# A nanobody against a Bacillaceae PilZ domain

How can a small binder hold a surface that mixes charged side chains, exposed backbone and nonpolar patches? Polar groups need partners to compensate for the water they lose, while nonpolar groups need a close fit. This site, spanning strands, loops and helical residues of a PilZ domain-containing protein from Bacillaceae, poses both problems.

Target sequence: MGDRRYKRNEAFRYDFGKPLNCEYRQIKVVHDNIEIKSAPNAGEILNISPNGLQLSSEKGNRNLKNGEKVEFTFTLATEPFVMIGEVVWEKNEFHSTLYGVKFLTLGMEKAIVDDLKKFAKNQLKK

Starting nanobody: EVQLVESGGGLVQAGGSLRLSCVASGIIIEDLSLAWYRQPPGNERDWVATINEGRNLYADSVKGRFTVSRDNAKNTLYLQMNSLEPEDTATYYCWDRQNGIWGQGTLVTVSS

Backbone model:
Amino acid sequence: MGDRRYKRNEAFRYDFGKPLNCEYRQIKVVHDNIEIKSAPNAGEILNISPNGLQLSSEKGNRNLKNGEKVEFTFTLATEPFVMIGEVVWEKNEFHSTLYGVKFLTLGMEKAIVDDLKKFAKNQLKK
Amino acid sequence: EVQLVESGGGLVQAGGSLRLSCVASGIIIEDLSLAWYRQPPGNERDWVATINEGRNLYADSVKGRFTVSRDNAKNTLYLQMNSLEPEDTATYYCWDRQNGIWGQGTLVTVSS
């Protein structure tokens, strides 16, 4: 086991009680530096911060690799986020593979925090 | 100073079409995640559509009727609205989530 850590926001990381559904797509560089995206895969986000997330993906999905770029689509409170991230660690489990992801998309930190605050308030109303 | 200015709103009959524009200044929109929202009379703002790096997302209520696009040379975001319905009546806003900037809005009224 390597000493692998995902990047953390100094102030904030939100742990979902019920994992948050997402779509993710592998991004590959092909001939002439053209990027292509895979078909969407269903995944679950276990926790999130302004700087990254932890993904759970069922066995049977194509495995991601350390250093791989991945596009994530998920909704917290209102409009969907589309975030590019890089896989920084993986851990195999019985029914799933867990991935630590750092975000490469810049400038979305405040938007994520604001939507997480709305999400959390909505959970308390239930 | 970053500004977003919407235009193209007006009165249109049901079944008609309208194209909204959102011209940005003080920022280059090419790689930004930009969105359209709308606020029906007496209601909260609702998400309509989002464009980022070539990926377009739509609210279920507008899928197949509305198309978001951008013209990087004009630094302008568009919303093409077809098959308009009275329920589409609202003030339409463009939104730059990354910089926290709303436009001032443009009113669309769809008559029966």

The structures and the effects of every substitution are computed, not measured. Numbering runs sequentially along each chain, without an antibody numbering scheme.

Each candidate is made from, and compared with, the template: the best design so far. Substitutions are always in the nanobody, and the contact partners named for them belong to the target. Initially, the nanobody's framework residues Tyr37 and Trp47 lie against target Glu79, with the binding loops CDR2 and CDR3 engaging the surrounding surface.

## The Glu79 loop and nearby strands

What does R97W in CDR3 do? It is predicted to be harmful. Arg97 forms salt bridges with Glu79 and Asp115, hydrogen-bonds to the Glu79 backbone and rests against Phe81 and Ala111. Tryptophan yields no reliable pose, plausibly because its neutral ring cannot pair with the two acids.

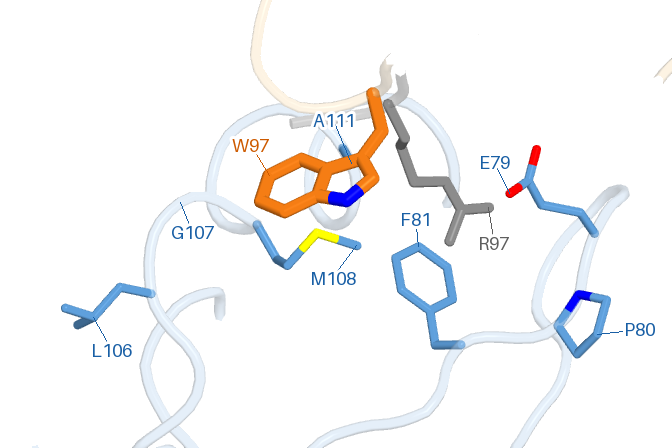
R97W (old side chain gray, new orange) is overlaid on the template's pose near target Glu79, Phe81 and Ala111 (blue). Only one of the repeated predictions is pictured each time, with dashes for its possible hydrogen bonds; the text follows the consensus of the predictions, so the two can differ.

How does N52S in CDR2 fare? Computed binding is essentially unchanged. Asn52 packs against Val82, which the shorter serine only grazes. The nanobody's Leu57 gains contact with Thr73 and Val82, perhaps compensating. The template keeps asparagine.

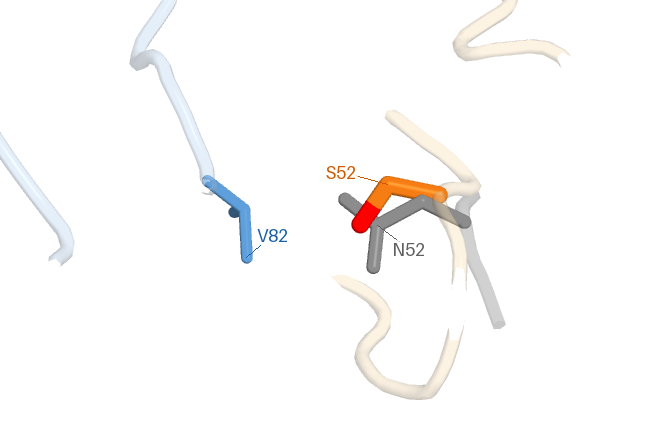
N52S is shown beside target Val82.

What follows from L57H in CDR2? The modelled interaction gets weaker. Leu57 lies against Pro80, and the histidine candidate cannot be placed with confidence. A polar ring may suit this nonpolar spot less well than an aliphatic side chain.

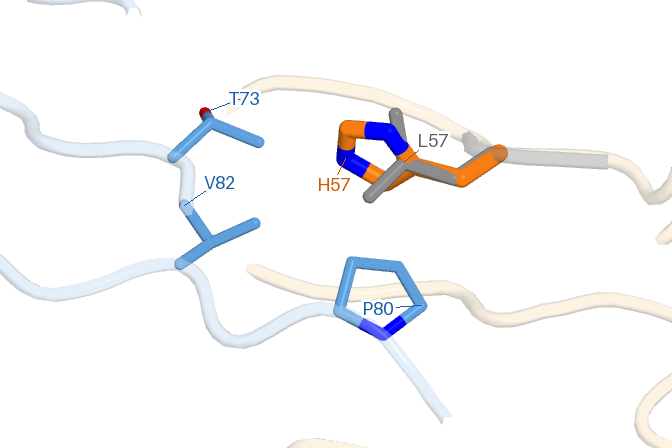
L57H is overlaid on the template's pose near target Thr73, Pro80 and Val82.

What about R55T + Q98N, in CDR2 and CDR3? The pair is predicted to bind worse. Arg55 makes salt bridges with Glu23 and Glu71 and a hydrogen bond to Thr73, though it sits near the like-charged Arg25. Gln98 hydrogen-bonds to the Leu106 backbone. No dependable pose emerges, and this candidate cannot separate the two effects.

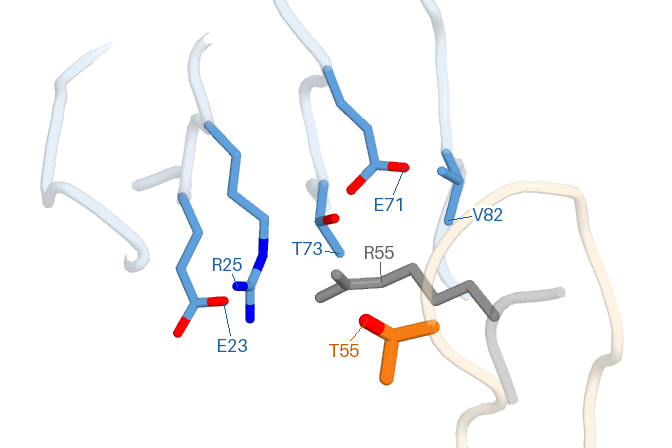
R55T is overlaid on the template's pose among target Glu23, Arg25, Glu71 and Thr73.

How does N52Y compare? It is predicted to be helpful. Tyrosine keeps asparagine's contact with Val82 and also reaches Thr105, while the backbone of neighboring Glu53 gains a hydrogen bond to target Lys37. The larger ring probably covers surface that asparagine leaves open. N52Y enters the template.

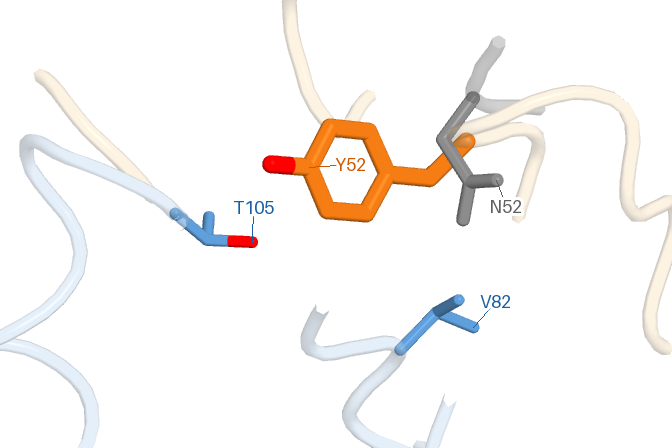
N52Y is shown with target Val82 and Thr105.

## Around Met108 and the helical edge

What happens with S33T in CDR1? Computed binding goes down sharply. Ser33 only brushes Glu79 and Met108, yet adding a methyl group leaves no trustworthy pose. These faint contacts do not explain so large a loss.

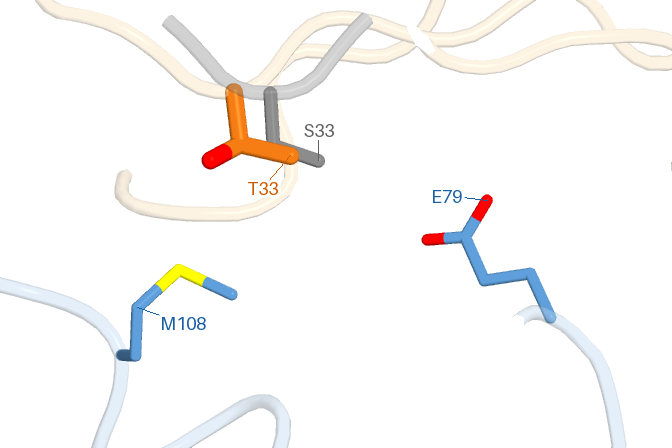
S33T is shown near target Glu79 and Met108.

What is the effect of E53S + R97H? The modelled interaction gets much weaker. Glu53 contacts Lys37 through its backbone, which serine could in principle also do. Histidine, however, is shorter than arginine and mostly uncharged, so losing the bridges to Glu79 and Asp115 is the likelier cause. That remains an inference, with two changes and no reliable pose.

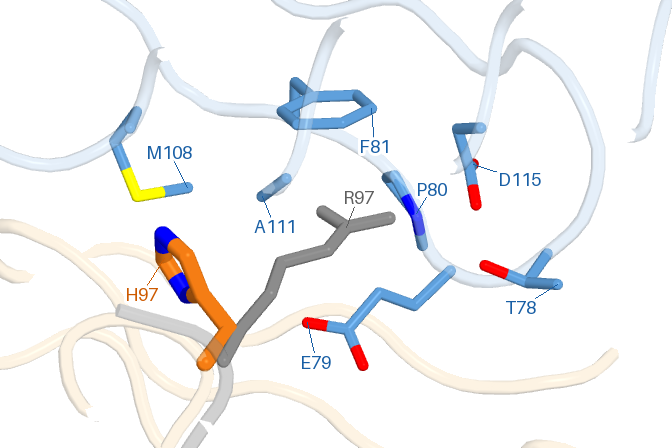
R97H is overlaid on the template's pose near target Glu79, Phe81 and Asp115.

How does R55T + G100K fare? It is predicted to bind far better. Thr55 gives up arginine's salt bridge to Glu71 and hydrogen bond to Thr73, but hydrogen-bonds to Lys37 and Glu71 and no longer brings positive charge near Arg25. In CDR3, where Gly100 has no steady contact, lysine forms a salt bridge with Asp114 despite lying against Lys110. Tyr52 also gains a hydrogen bond to Thr105. Either substitution could drive the gain, and both enter the template.

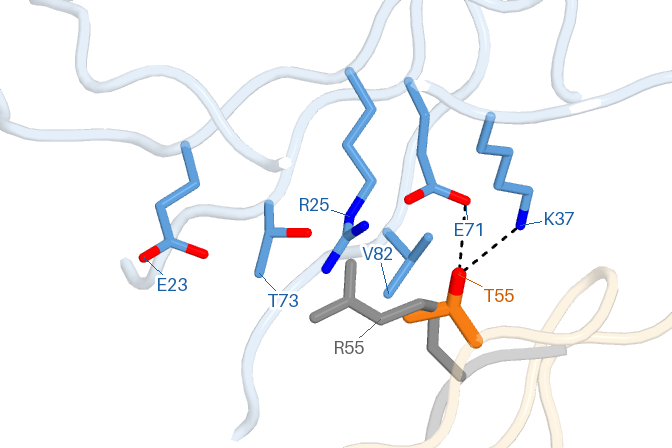
R55T is shown among target Arg25, Lys37, Glu71 and Thr73.

What does L57V + Q98N do? Computed binding falls steeply. Leu57 now touches Thr73, Pro80 and Val82, whereas valine reaches only Pro80. Asn98 loses glutamine's hydrogen bond to the Leu106 backbone and most of its packing against Gly107 and Met108. Both side chains are shorter, so the interface may loosen in two places at once.

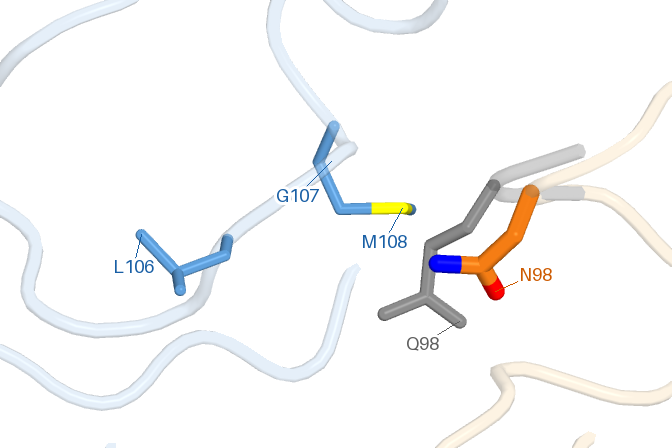
Q98N is shown beside target Leu106, Gly107 and Met108.

And Q98N alone? It is predicted to be harmful, though less so than the pair. Asparagine has the same amide as glutamine but one methylene fewer, and it again barely reaches Leu106, Gly107 and Met108. This position seems to need the length as well as the polar group.

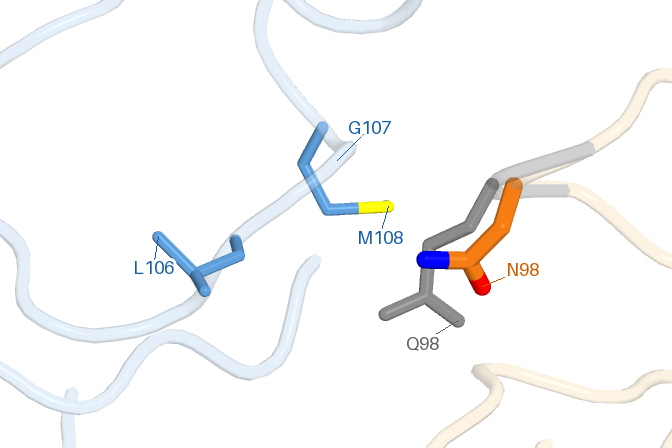
Q98N is shown with target residues Leu106 through Met108.

## The strand face and its borders

What follows from E53L in CDR2? The modelled interaction gets stronger. The backbone hydrogen bond from Glu53 to Lys37 disappears, and leucine makes only glancing contact with Ile84. The contacts do not account for the gain, although removing a charge near a nonpolar patch might help. E53L is carried forward.

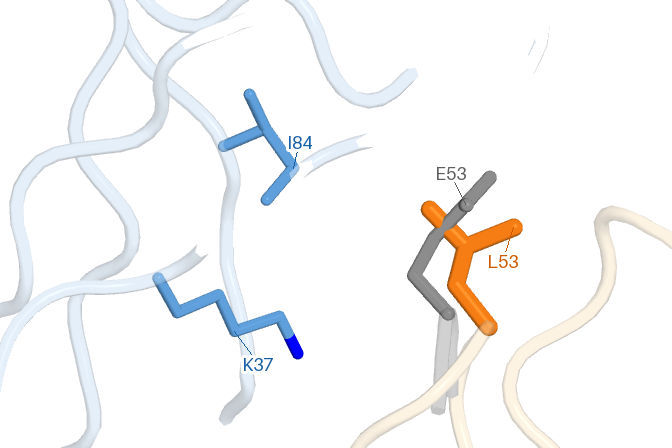
E53L is shown near target Lys37 and Ile84.

How does S33P + L57E compare? It is predicted to bind much worse, with no dependable pose. In this template Ser33 packs against Met108, and Leu57 covers Thr73, Pro80 and Val82. Proline could distort CDR1, and glutamate would put a charge on a largely nonpolar patch. Neither effect is isolated.

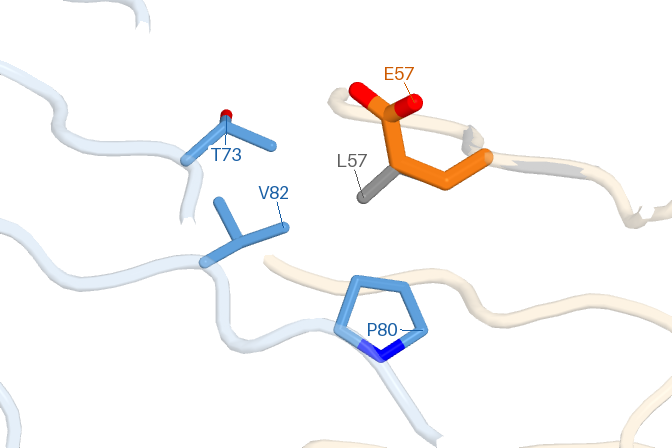
L57E is overlaid on the template's pose near target Thr73, Pro80 and Val82.

What happens with Y52K? Computed binding drops a long way. Lysine still touches Val82 but loses tyrosine's packing and hydrogen bond at Thr105. The nanobody's Ser33 and Arg97 also lose contact with Met108, and Leu57 with Val82. A flexible, charged chain appears unable to support the surrounding interface as the ring does.

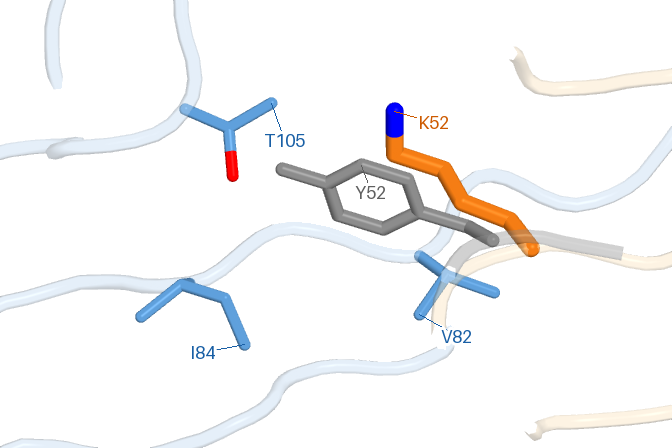
Y52K is shown with target Val82, Ile84 and Thr105.

What about S33T + G54T, in CDR1 and CDR2? The pair is predicted to be helpful. Thr33 packs against Met108 as serine does, and Thr54 hydrogen-bonds to Lys37, which glycine hardly touches. That bond is a plausible source of the gain, but G54T is not tested alone. Since S33T is strongly harmful in an earlier template, its effect seems to depend on context. Both join the template.

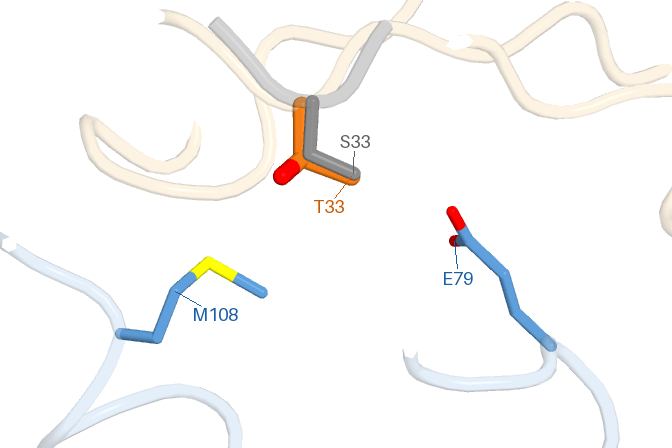
S33T is shown beside target Glu79 and Met108.

## The acidic residues and the Val82 patch

How does T55N + R97K fare? The modelled interaction gets far weaker, and the pose becomes uncertain. Thr55 hydrogen-bonds to Lys37 and Glu71, while Arg97 binds the backbone of Glu79 and Pro80 alongside its salt bridges. Lysine keeps the charge but lacks arginine's broad, flat hydrogen-bonding group, and asparagine lacks threonine's branched shape. Either difference could matter.

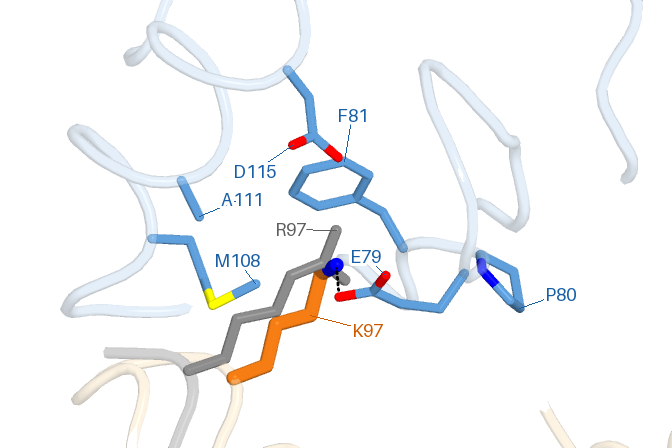
R97K is shown near target Glu79, Pro80 and Asp115.

What does L57V do alone? It is predicted to be harmless, with binding about level. Valine keeps the Pro80 contact and gives up Thr73 and Val82, which suggests those two are dispensable here. This points toward Q98N in the earlier pairing, although the template has since changed. Leucine stays.

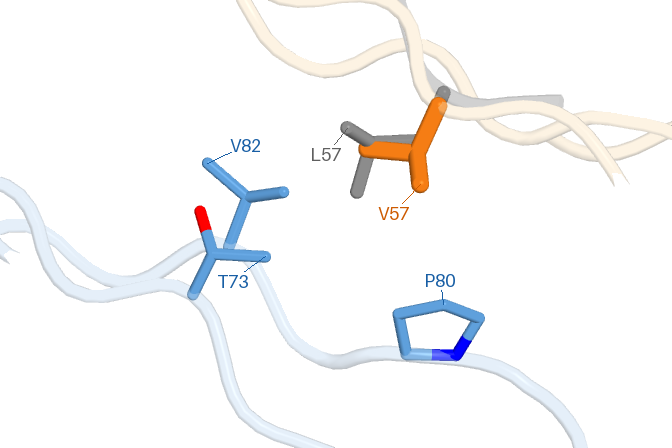
L57V is shown with target Thr73, Pro80 and Val82.

What is the effect of T33K + R97Y? Computed binding goes down greatly, and no convincing pose is found. Lysine puts a long, charged chain where Thr33 meets Met108, and tyrosine cannot make arginine's salt bridges to Glu79 and Asp115. The loss fits the other Arg97 replacements, but T33K may contribute.

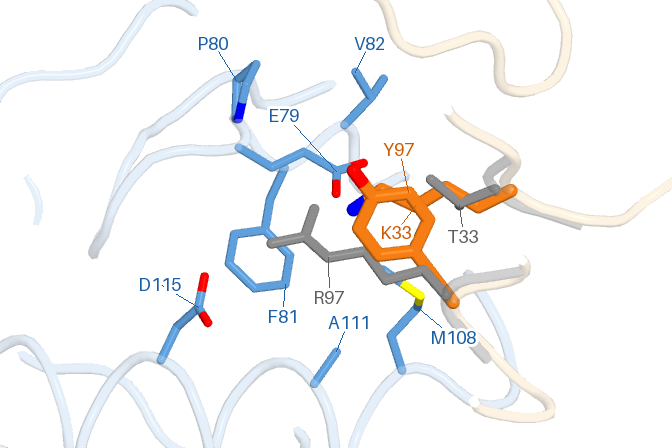
R97Y and T33K are overlaid on the template's pose near target Glu79, Met108 and Asp115.

What follows from T33N + T55W? The candidate is predicted to bind far worse and cannot be placed reliably. Asparagine offers Met108 a more polar neighbor than threonine. Tryptophan removes the hydroxyl suited to Lys37 and Glu71 and may crowd them. Their separate contributions are unknown.

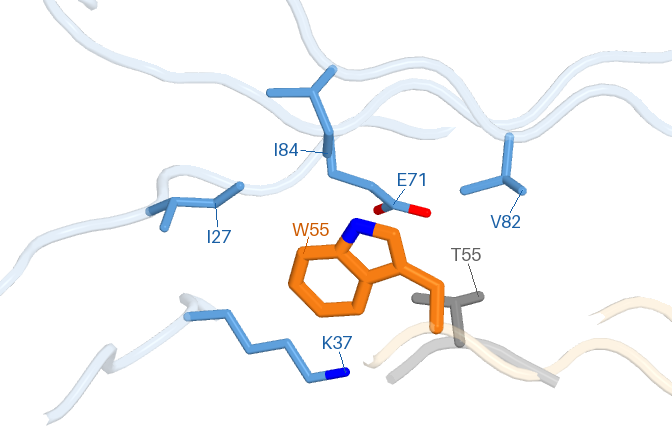
T55W is shown among target Lys37, Glu71, Val82 and Ile84.

How does Y52F compare? The modelled interaction gets weaker. Phenylalanine still packs against Val82 and Thr105 and adds Ile84, but without a hydroxyl it cannot hydrogen-bond to Thr105. The bond from Gln98 to the Leu106 backbone also disappears. Tyrosine's hydroxyl therefore seems to contribute beyond what its ring provides.

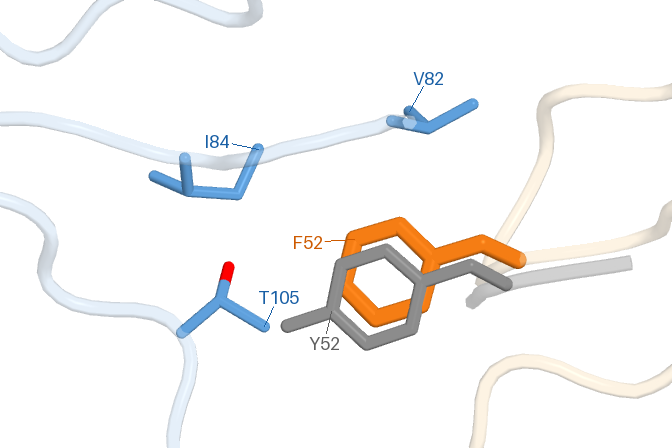
Y52F is shown with target Val82, Ile84 and Thr105.

## The whole interface

The best design carries S33T + N52Y + E53L + G54T + R55T + G100K. It has a confidently modelled interface and is predicted to bind far better than the starting nanobody.

Final sequence: EVQLVESGGGLVQAGGSLRLSCVASGIIIEDLTLAWYRQPPGNERDWVATIYLTTNLYADSVKGRFTVSRDNAKNTLYLQMNSLEPEDTATYYCWDRQNKIWGQGTLVTVSS

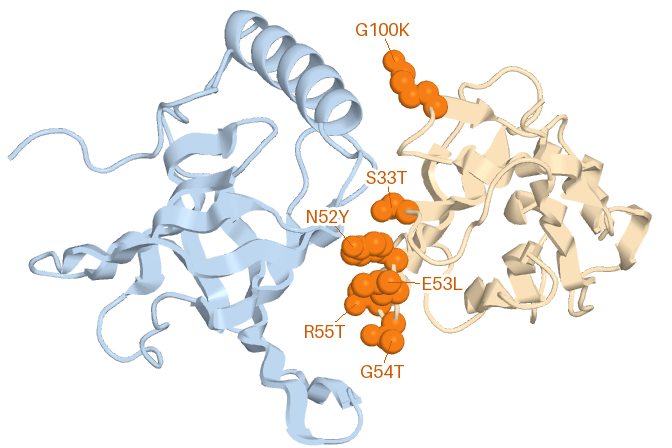
The final complex shows the target in pale blue, the nanobody in pale orange and the changed side chains as orange spheres.

The predictions favor a binder that surrounds target Glu79. Nanobody Tyr37 and Thr50 hydrogen-bond to it and Trp47 packs against it, though none of these is varied. Arg97 bridges it to Asp115, and every candidate lacking that arginine fares worse, though only tryptophan is tested alone.

Along the target's Thr105 to Met108 loop, the models prefer tyrosine at binder position 52 for both ring and hydroxyl, and glutamine at 98 for its reach to the backbone. They favor leucine over glutamate at 53 and accept leucine or valine at 57, against Pro80. Support from paired substitutions extends to threonines at 54 and 55 facing target Lys37 and Glu71, and lysine at 100 facing Asp114. Position 33 appears to suit serine or, depending on context, threonine.

The predictions argue against replacing Arg97, shortening Gln98, putting lysine or phenylalanine in place of Tyr52, or placing histidine at 57. With less certainty, they also disfavor a negative charge at 57, tryptophan or asparagine at 55, and proline, lysine or asparagine at 33.